Client: A lone histidine sits among arginines and hydrophobic side chains at this site on a PF05258 family protein from Leptospira borgpetersenii. What would suit it?

Target: MKEDLIPSKKIETSEFNVILSQMGITEDNLRERIFVHTLRNRWKEIVGPVFASHSEIDSIRSNRLRILVSHNAYKQELLFLQNRIIRESVRFVGKGIVRSIEISIGKLTTFYSPVLPETKEKKA

Starting nanobody: EVQLVESGGGLVQAGGSLRLSCAASGFTIDNDLMTWYRQAPGKEREWVAAIISDGSTAYADSVKGRFTISRDNSKNTVYLQMNSLKPEDTAVYYCNVYLLIGGVFVPRYWGQGTQVTVSS

The predicted pose of the binder on its target:
């Protein structure tokens, strides 16, 4: 197959930056959103069904996975599982993305997450 | 074998609609940014639309309000719904995936393209 019959496999930095600008985000923020979404989809696999129904992933900041739990008892149990969570995350997002966890108590949104991507109405 | 296959192009009159599909095989559309580009004869390639794995989208100004990108992960497919088509939209449309490899976005796989022709 001749490559001159197929679009260049290299995207210029300016083309990628146009996408970031139109989304109103940084490359780091794009990376975080992708990793968070992937871990959310696999959360039940990572922590098991009981903990998944009582916790949700909030964000990843500075290689720290921020988790929201419904009750203090789940905080203690998930802290005990930190090394497992880190190890399992490697299967889905790769090494070095999650190096520790951080757990807060709060009201979960897992059963009602009606928010669609907000490209149309989002303000900075 | 990893492939992206575009389909759904064709000839349509101005004001018409087409829906393009980009079917992925050999990988799951996950950990990625899926994009559409287009290239008209004698012109530089231009970005059209993007969708990230969380469903967030972005569009080039020239297509905003007329085109909609979407994804169906159960079919491993990304779509571009093109409404209110103009002759200026005539081009070969390509899909591309950026993968996160070692924390770096790499424009890893390209489709072969599908021709869209909009007549006056």
């Amino acid at each position: 197959m001749k490559e001159d019959l197929i679009p260049s496999k290299k995207i210029e930095t300016s083309e990628f930056n146009v996408i970031l600008s139109q989304m109103g985000i940084t490359e780091d923020n794009l990376r975080e959103r992708i990793f968070v979404h992937t871990l959310r989809n696999r959360w039940k696999e990572i922590v098991g069904p009981v903990f998944a129904s009582h916790s949700e992933i909030d964000s990843i900041r500075s290689n720290r996975l921020r988790i929201l739990v419904s009750h203090n008892a789940y905080k203690q149990e998930l802290l005990f599982l930190q090394n497992r969570i880190i190890r399992e995350s490697v299967r889905f997002v790769g090494k070095g993305i999650v190096r520790s966890i951080e757990i807060s108590i709060g009201k979960l949104t897992t059963f009602y997450s009606p928010v669609l991507p907000e490209t149309k109405e989002k303000k900075a | 074998e990893v492939q992206l296959v575009e389909s759904g192009g064709g000839l349509v009159q101005a004001g018409g609609s087409l829906r393009l599909s980009c079917a992925a095989s050999g990988f799951t559309i996950d950990n990625d940014l899926m994009t559409w580009y287009r290239q008209a004869p004698g012109k530089e390639r231009e970005w059209v639309a993007a969708i990230i794995s969380d469903g967030s989208t972005a569009y080039a100004d020239s297509v905003k309000g007329r085109f909609t990108i979407s994804r169906d992960n159960s079919k491993n497919t990304v779509y571009l719904q093109m409404n209110s088509l103009k002759p200026e939209d005539t081009a070969v449309y390509y899909c591309n995936v950026y993968l996160l490899i070692g924390g770096v976005f790499v424009p890893r796989y390209w489709g072969q393209g599908t021709q869209v022709t909009v007549s006056s």

Consultant: The structures and binding effects I describe are computed, and none is measured in a laboratory. Numbering is sequential along each chain, without an antibody scheme. Every substitution is in the binder, made on the best design so far, the parent sequence.

Client: What happens with Gly55Asp, Ser56Ala and Leu100Phe?

Consultant: In CDR2, Gly55 has no stable contact and Ser56 hydrogen-bonds to target Arg33. In CDR3, Leu100 lies against target Arg31, Ile34 and Phe35. Predicted binding is weaker. Ala56 trades the hydrogen bond for contact with target Met23, Phe100 misses Ile34, and the binder shifts. No single substitution can be blamed.

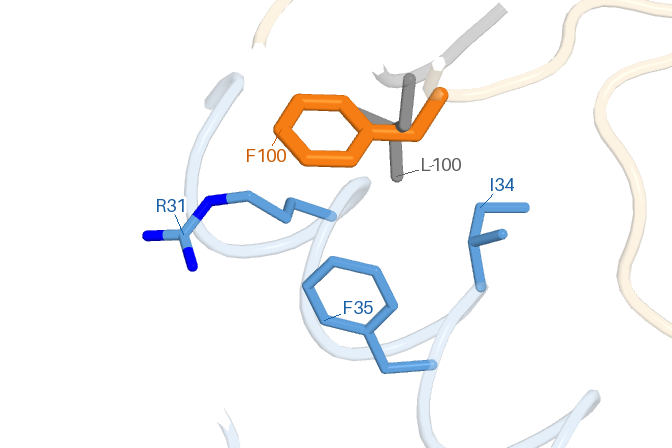
Leu100Phe, with the old side chain gray, the new one orange, and target Arg31, Ile34 and Phe35 blue. Each close-up shows one of several predicted models, with close polar atoms joined by dashes; the text counts only contacts that most of the models share.

Client: And Leu100Phe with Asp32His?

Consultant: Leu100 has those same three partners, while Asp32 in CDR1 grazes target Ile34. Predicted affinity is essentially unchanged, so the parent sequence stays. Phe100 keeps all three, and His32 finds no lasting partner. Gains elsewhere may offset a lost hydrogen bond from binder Gly103 to target Arg31.

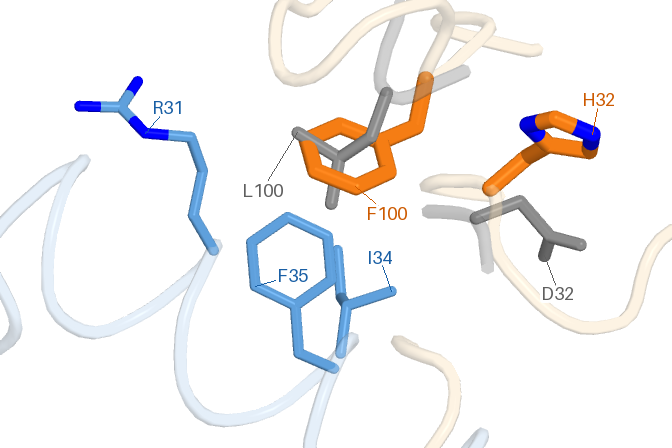
Leu100Phe and Asp32His with target Arg31, Ile34 and Phe35.

Client: What about Tyr59Phe and Tyr98Ser?

Consultant: Tyr59 in CDR2 brushes target Gln22, and Tyr98 in CDR3 rests on target Ile11 and Phe16. This pair is expected to hurt. Phe59 gains a backbone hydrogen bond to Gln22, but Ser98 loses Ile11. A small polar side chain probably covers that hydrophobic patch poorly.

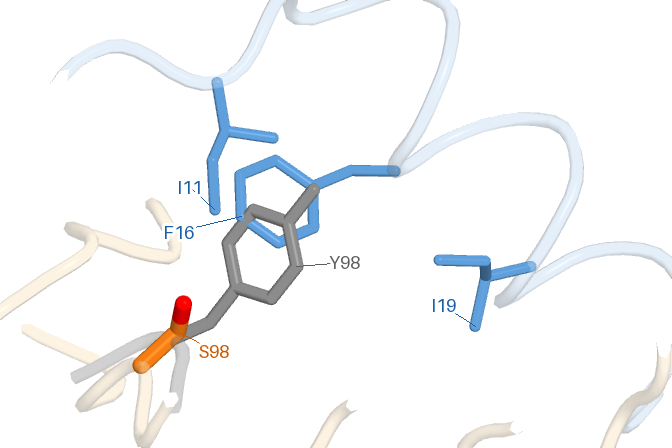
Tyr98Ser with target Ile11, Phe16 and Ile19.

Client: How do Asp54Phe, Gly55Ala and Ser56Lys fare?

Consultant: Asp54 forms a salt bridge with target Arg33 and touches target His37, the lone histidine. Ser56 also bonds to Arg33, while Gly55 is unengaged. Predicted affinity decreases sharply. No reliable binding arrangement emerges, but removing an acid and adding a positive charge beside an arginine is plausibly unfavorable.

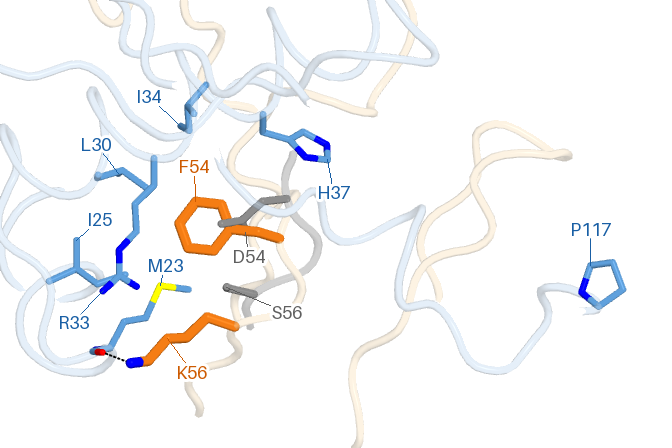
Asp54Phe and Ser56Lys with target Met23, Arg33 and His37.

Client: And Ala58Gly alone?

Consultant: Ala58 in CDR2 sits against target Gln22 and Met23. Predicted binding is stronger, and this variant becomes the parent sequence. Gly58 only skims Met23, so contacts don't explain the gain. The binder shifts, perhaps settling better without the methyl group.

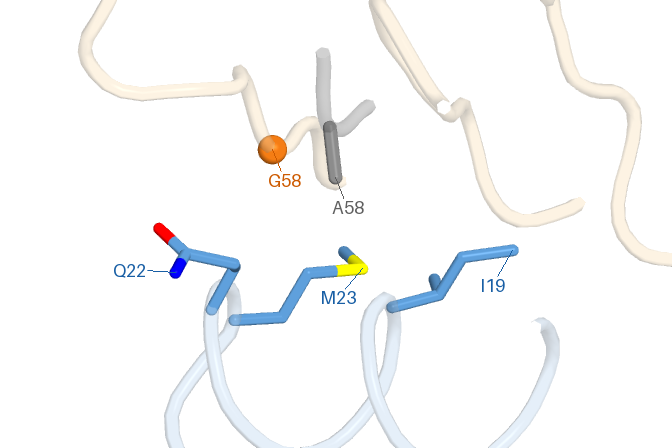
Ala58Gly with target Ile19, Gln22 and Met23.

Client: What do Ser53Thr and Pro107Phe do?

Consultant: Ser53 in CDR2 meets target His37 through packing and a backbone hydrogen bond, and Pro107 in CDR3 grazes target Pro7. Predicted affinity decreases. Thr53 keeps both interactions, and Phe107 makes no stable contact. The contacts explain little, though losing proline's rigidity could matter.

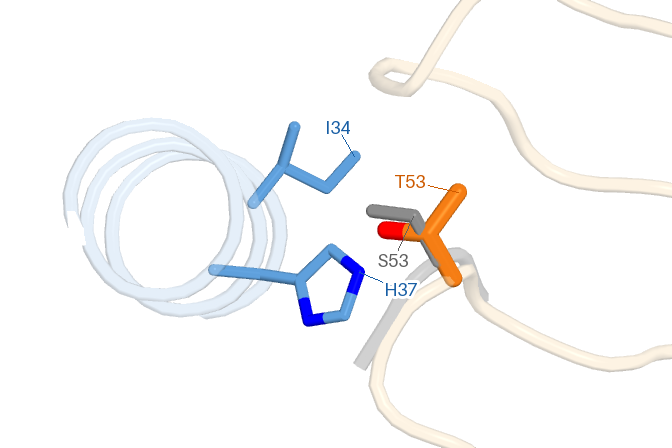
Ser53Thr with target Ile34 and His37.

Client: How about Ser53Gly, Ser56Leu and Arg108Glu?

Consultant: Ser53 holds target His37, Ser56 bonds to target Arg33, and Arg108 in CDR3 forms a salt bridge with target Glu15. The combination is expected to help, and all three carry forward. Gly53 keeps the backbone bond, while Leu56 nestles against target Met23, Ile25 and Arg33. Glu108 has no lasting partner. Added hydrophobic packing may outweigh the lost polar contacts, though the substitutions aren't separated here.

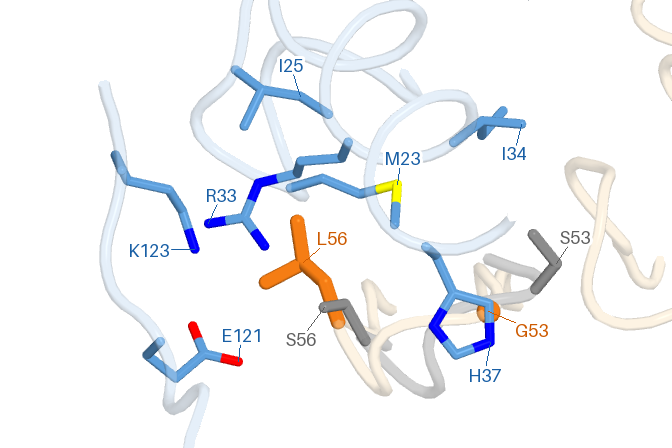
Ser56Leu and Ser53Gly with target Met23, Ile25, Arg33 and His37.

Client: Then Asn31Ser, Gly53Ser and Leu56Thr?

Consultant: Asn31 in CDR1 lightly touches target Ile34, Thr38 and Asn41, and Gly53 and Leu56 sit as just described. Predicted binding is weaker. Ser31 remains peripheral, Ser53 touches target His37 without the backbone bond, and Thr56 hydrogen-bonds to target Arg33. Losing leucine's packing probably contributes.

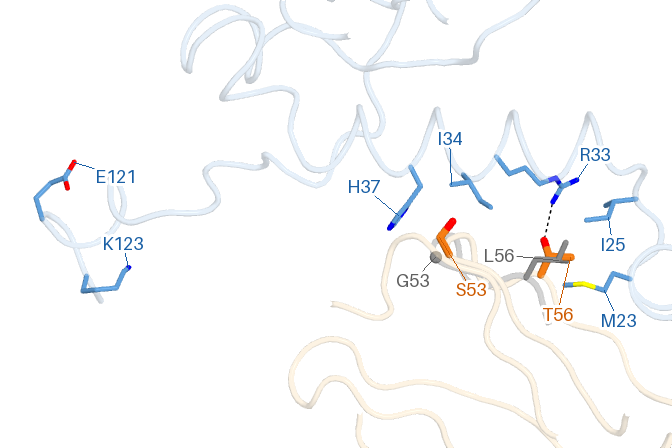
Leu56Thr and Gly53Ser with target Met23, Ile25, Arg33 and His37.

Client: What of Asn96Tyr and Gly103Asn in CDR3?

Consultant: Asn96 has no stable contact, while the Gly103 backbone hydrogen-bonds to target Arg31. Predicted binding is much weaker. Tyr96 reaches target Ile11, but Asn103 loses the bond and merely brushes target Phe35 and Val93. The binder moves, suggesting that one or both larger side chains fit badly.

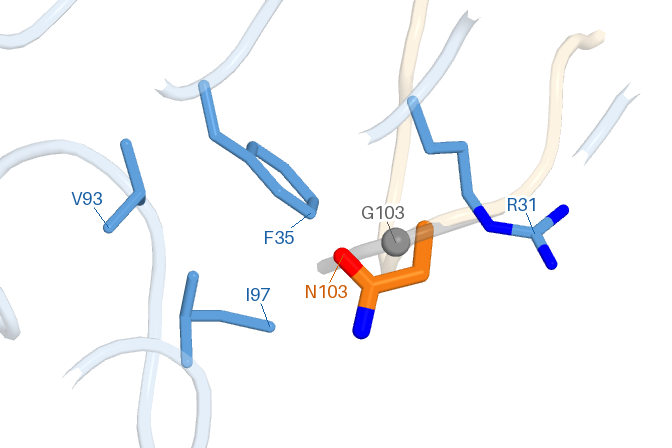
Gly103Asn with target Arg31, Phe35 and Val93.

Client: And Leu56Met with Gly103Glu?

Consultant: Leu56 covers target Met23, Ile25 and Arg33, and Gly103 bonds to target Arg31. This is expected to hurt greatly. The binder cannot be placed with confidence, so new contacts are unknown. Both variants replacing Gly103 do badly, hinting that the loop needs glycine, although neither isolates it.

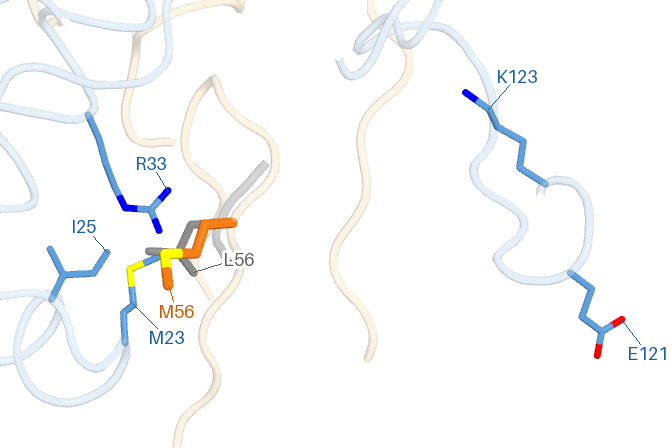
Leu56Met with target Met23, Ile25 and Arg33.

Client: What follows from Asn31Glu and Asp32Asn?

Consultant: Asn31 skims target Ile34, Thr38 and Asn41, while Asp32 now lacks a regular partner. Predicted affinity increases, and both join the parent sequence. Glu31 lies against Thr38, hydrogen-bonds to Asn41 and forms a salt bridge with target Arg42. Asn32 just grazes Ile34. Glutamate's reach and charge probably suit this polar stretch of helix.

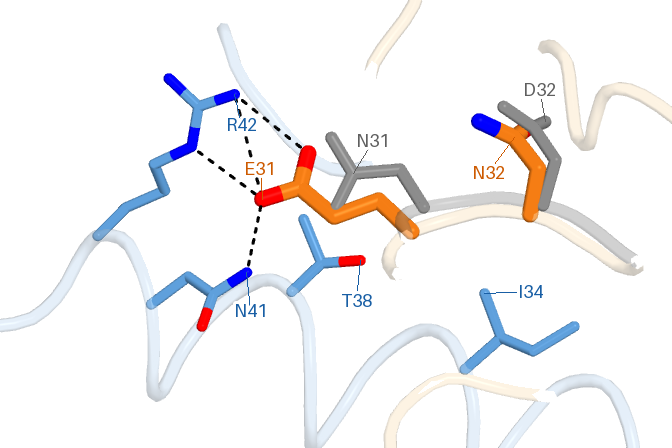
Asn31Glu and Asp32Asn with target Ile34, Thr38, Asn41 and Arg42.

Client: What does Leu100Phe do by itself?

Consultant: Leu100 still contacts target Arg31, Ile34 and Phe35. With the substitution, predicted binding is weaker. Phe100 loses Ile34, so branched leucine seems to fit better than a flat ring. Consistently, the Phe100 variant that holds level is the one retaining Ile34.

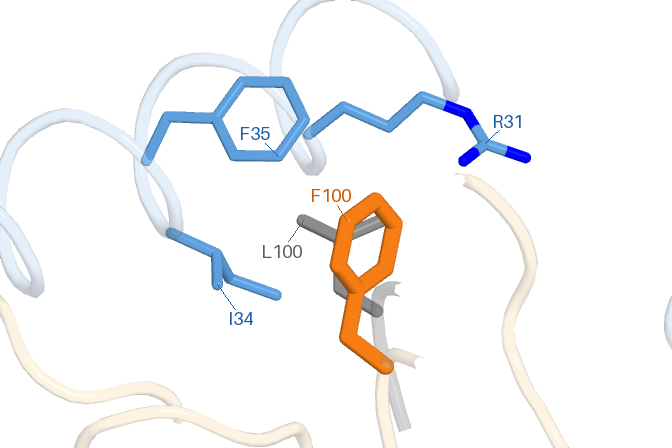
Leu100Phe with target Arg31, Ile34 and Phe35.

Client: And the reversions Glu31Asn and Gly53Ser?

Consultant: Glu31 engages target Thr38, Asn41 and Arg42, and Gly53 bonds to target His37. Predicted affinity decreases steeply. Asn31 holds only Thr38, whereas Ser53 keeps the backbone bond and adds packing. The lost salt bridge and Asn41 bond are likely causes, though serine may contribute.

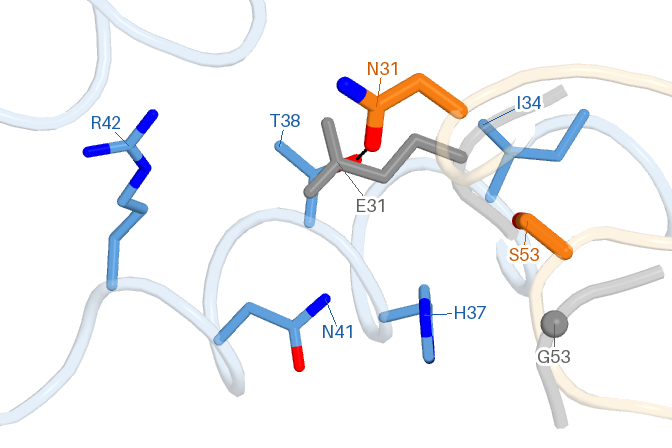
Glu31Asn and Gly53Ser with target His37, Thr38, Asn41 and Arg42.

Client: How does Glu31Arg compare?

Consultant: Glu31 starts with the same partners, including target Arg42. Predicted binding is far weaker. There is no dependable model of the complex, but the charge reversal presumably replaces attraction to Arg42 with repulsion.

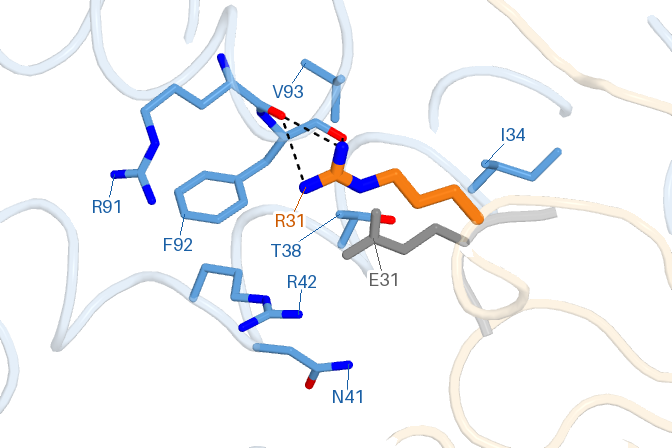
Glu31Arg with target Thr38, Asn41 and Arg42.

Client: What about Ala50Ser and Asp54Ala?

Consultant: In CDR2, Ala50 touches target Met23 and Asp54 pairs with target Arg33. Together these are expected to hurt badly. Ser50 keeps Met23, but Ala54 touches only target His37, and the binder shifts. The missing salt bridge is the likely reason, fitting the variant containing Asp54Phe, though neither changes Asp54 alone.

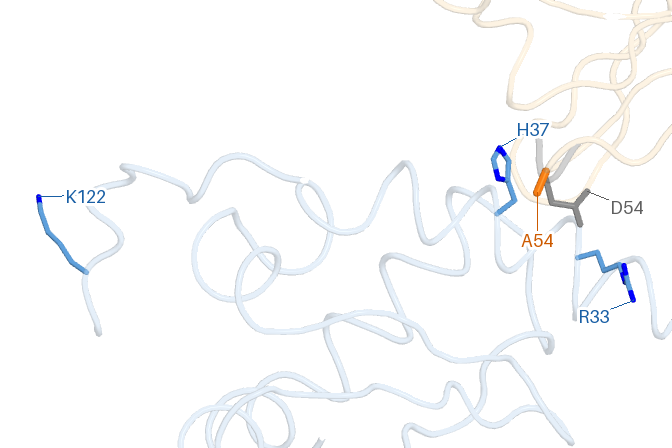
Asp54Ala with target Arg33 and His37.

Client: Which design is best overall?

Consultant: The one carrying Asn31Glu, Asp32Asn, Ser53Gly, Ser56Leu, Ala58Gly and Arg108Glu. Its predicted binding is much stronger than the starting nanobody's, and its interface is confidently modelled.

Final sequence: EVQLVESGGGLVQAGGSLRLSCAASGFTIDENLMTWYRQAPGKEREWVAAIIGDGLTGYADSVKGRFTISRDNSKNTVYLQMNSLKPEDTAVYYCNVYLLIGGVFVPEYWGQGTQVTVSS

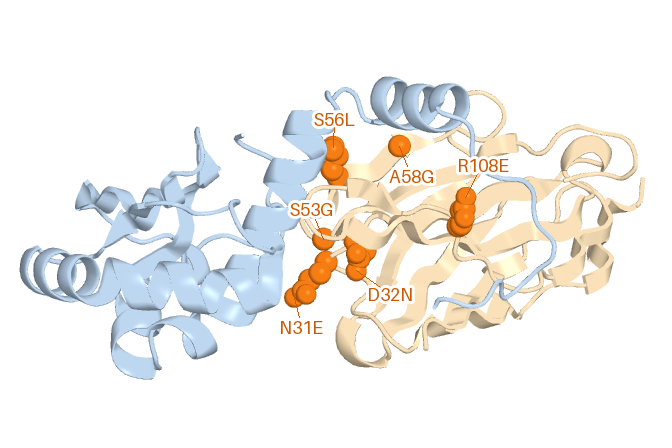
The final complex, with the target pale blue, the binder pale orange and side chains that differ from the start as orange spheres.

Client: So what does this target want from a binder?

Consultant: The predictions favor acids facing two target arginines: binder Glu31 at Arg42 and binder Asp54 at Arg33. They also favor fitted hydrophobic cover, with binder Leu56 over target Met23 and Ile25, binder Leu100 against target Ile34, and binder Tyr98 over target Ile11 and Phe16. Binder Trp47, Ile52 and Phe105 add broad packing, though no variant probes them. Glycine appears preferred at binder positions 58, 103 and 53, where the backbone bonds to target His37.

On the binder, they argue against positive charge at 31, losing either acid, small polar residues at 56 or 98, and extra bulk at 100 or 103. Only positions 31, 58 and 100 are changed singly, so the other preferences are less certain.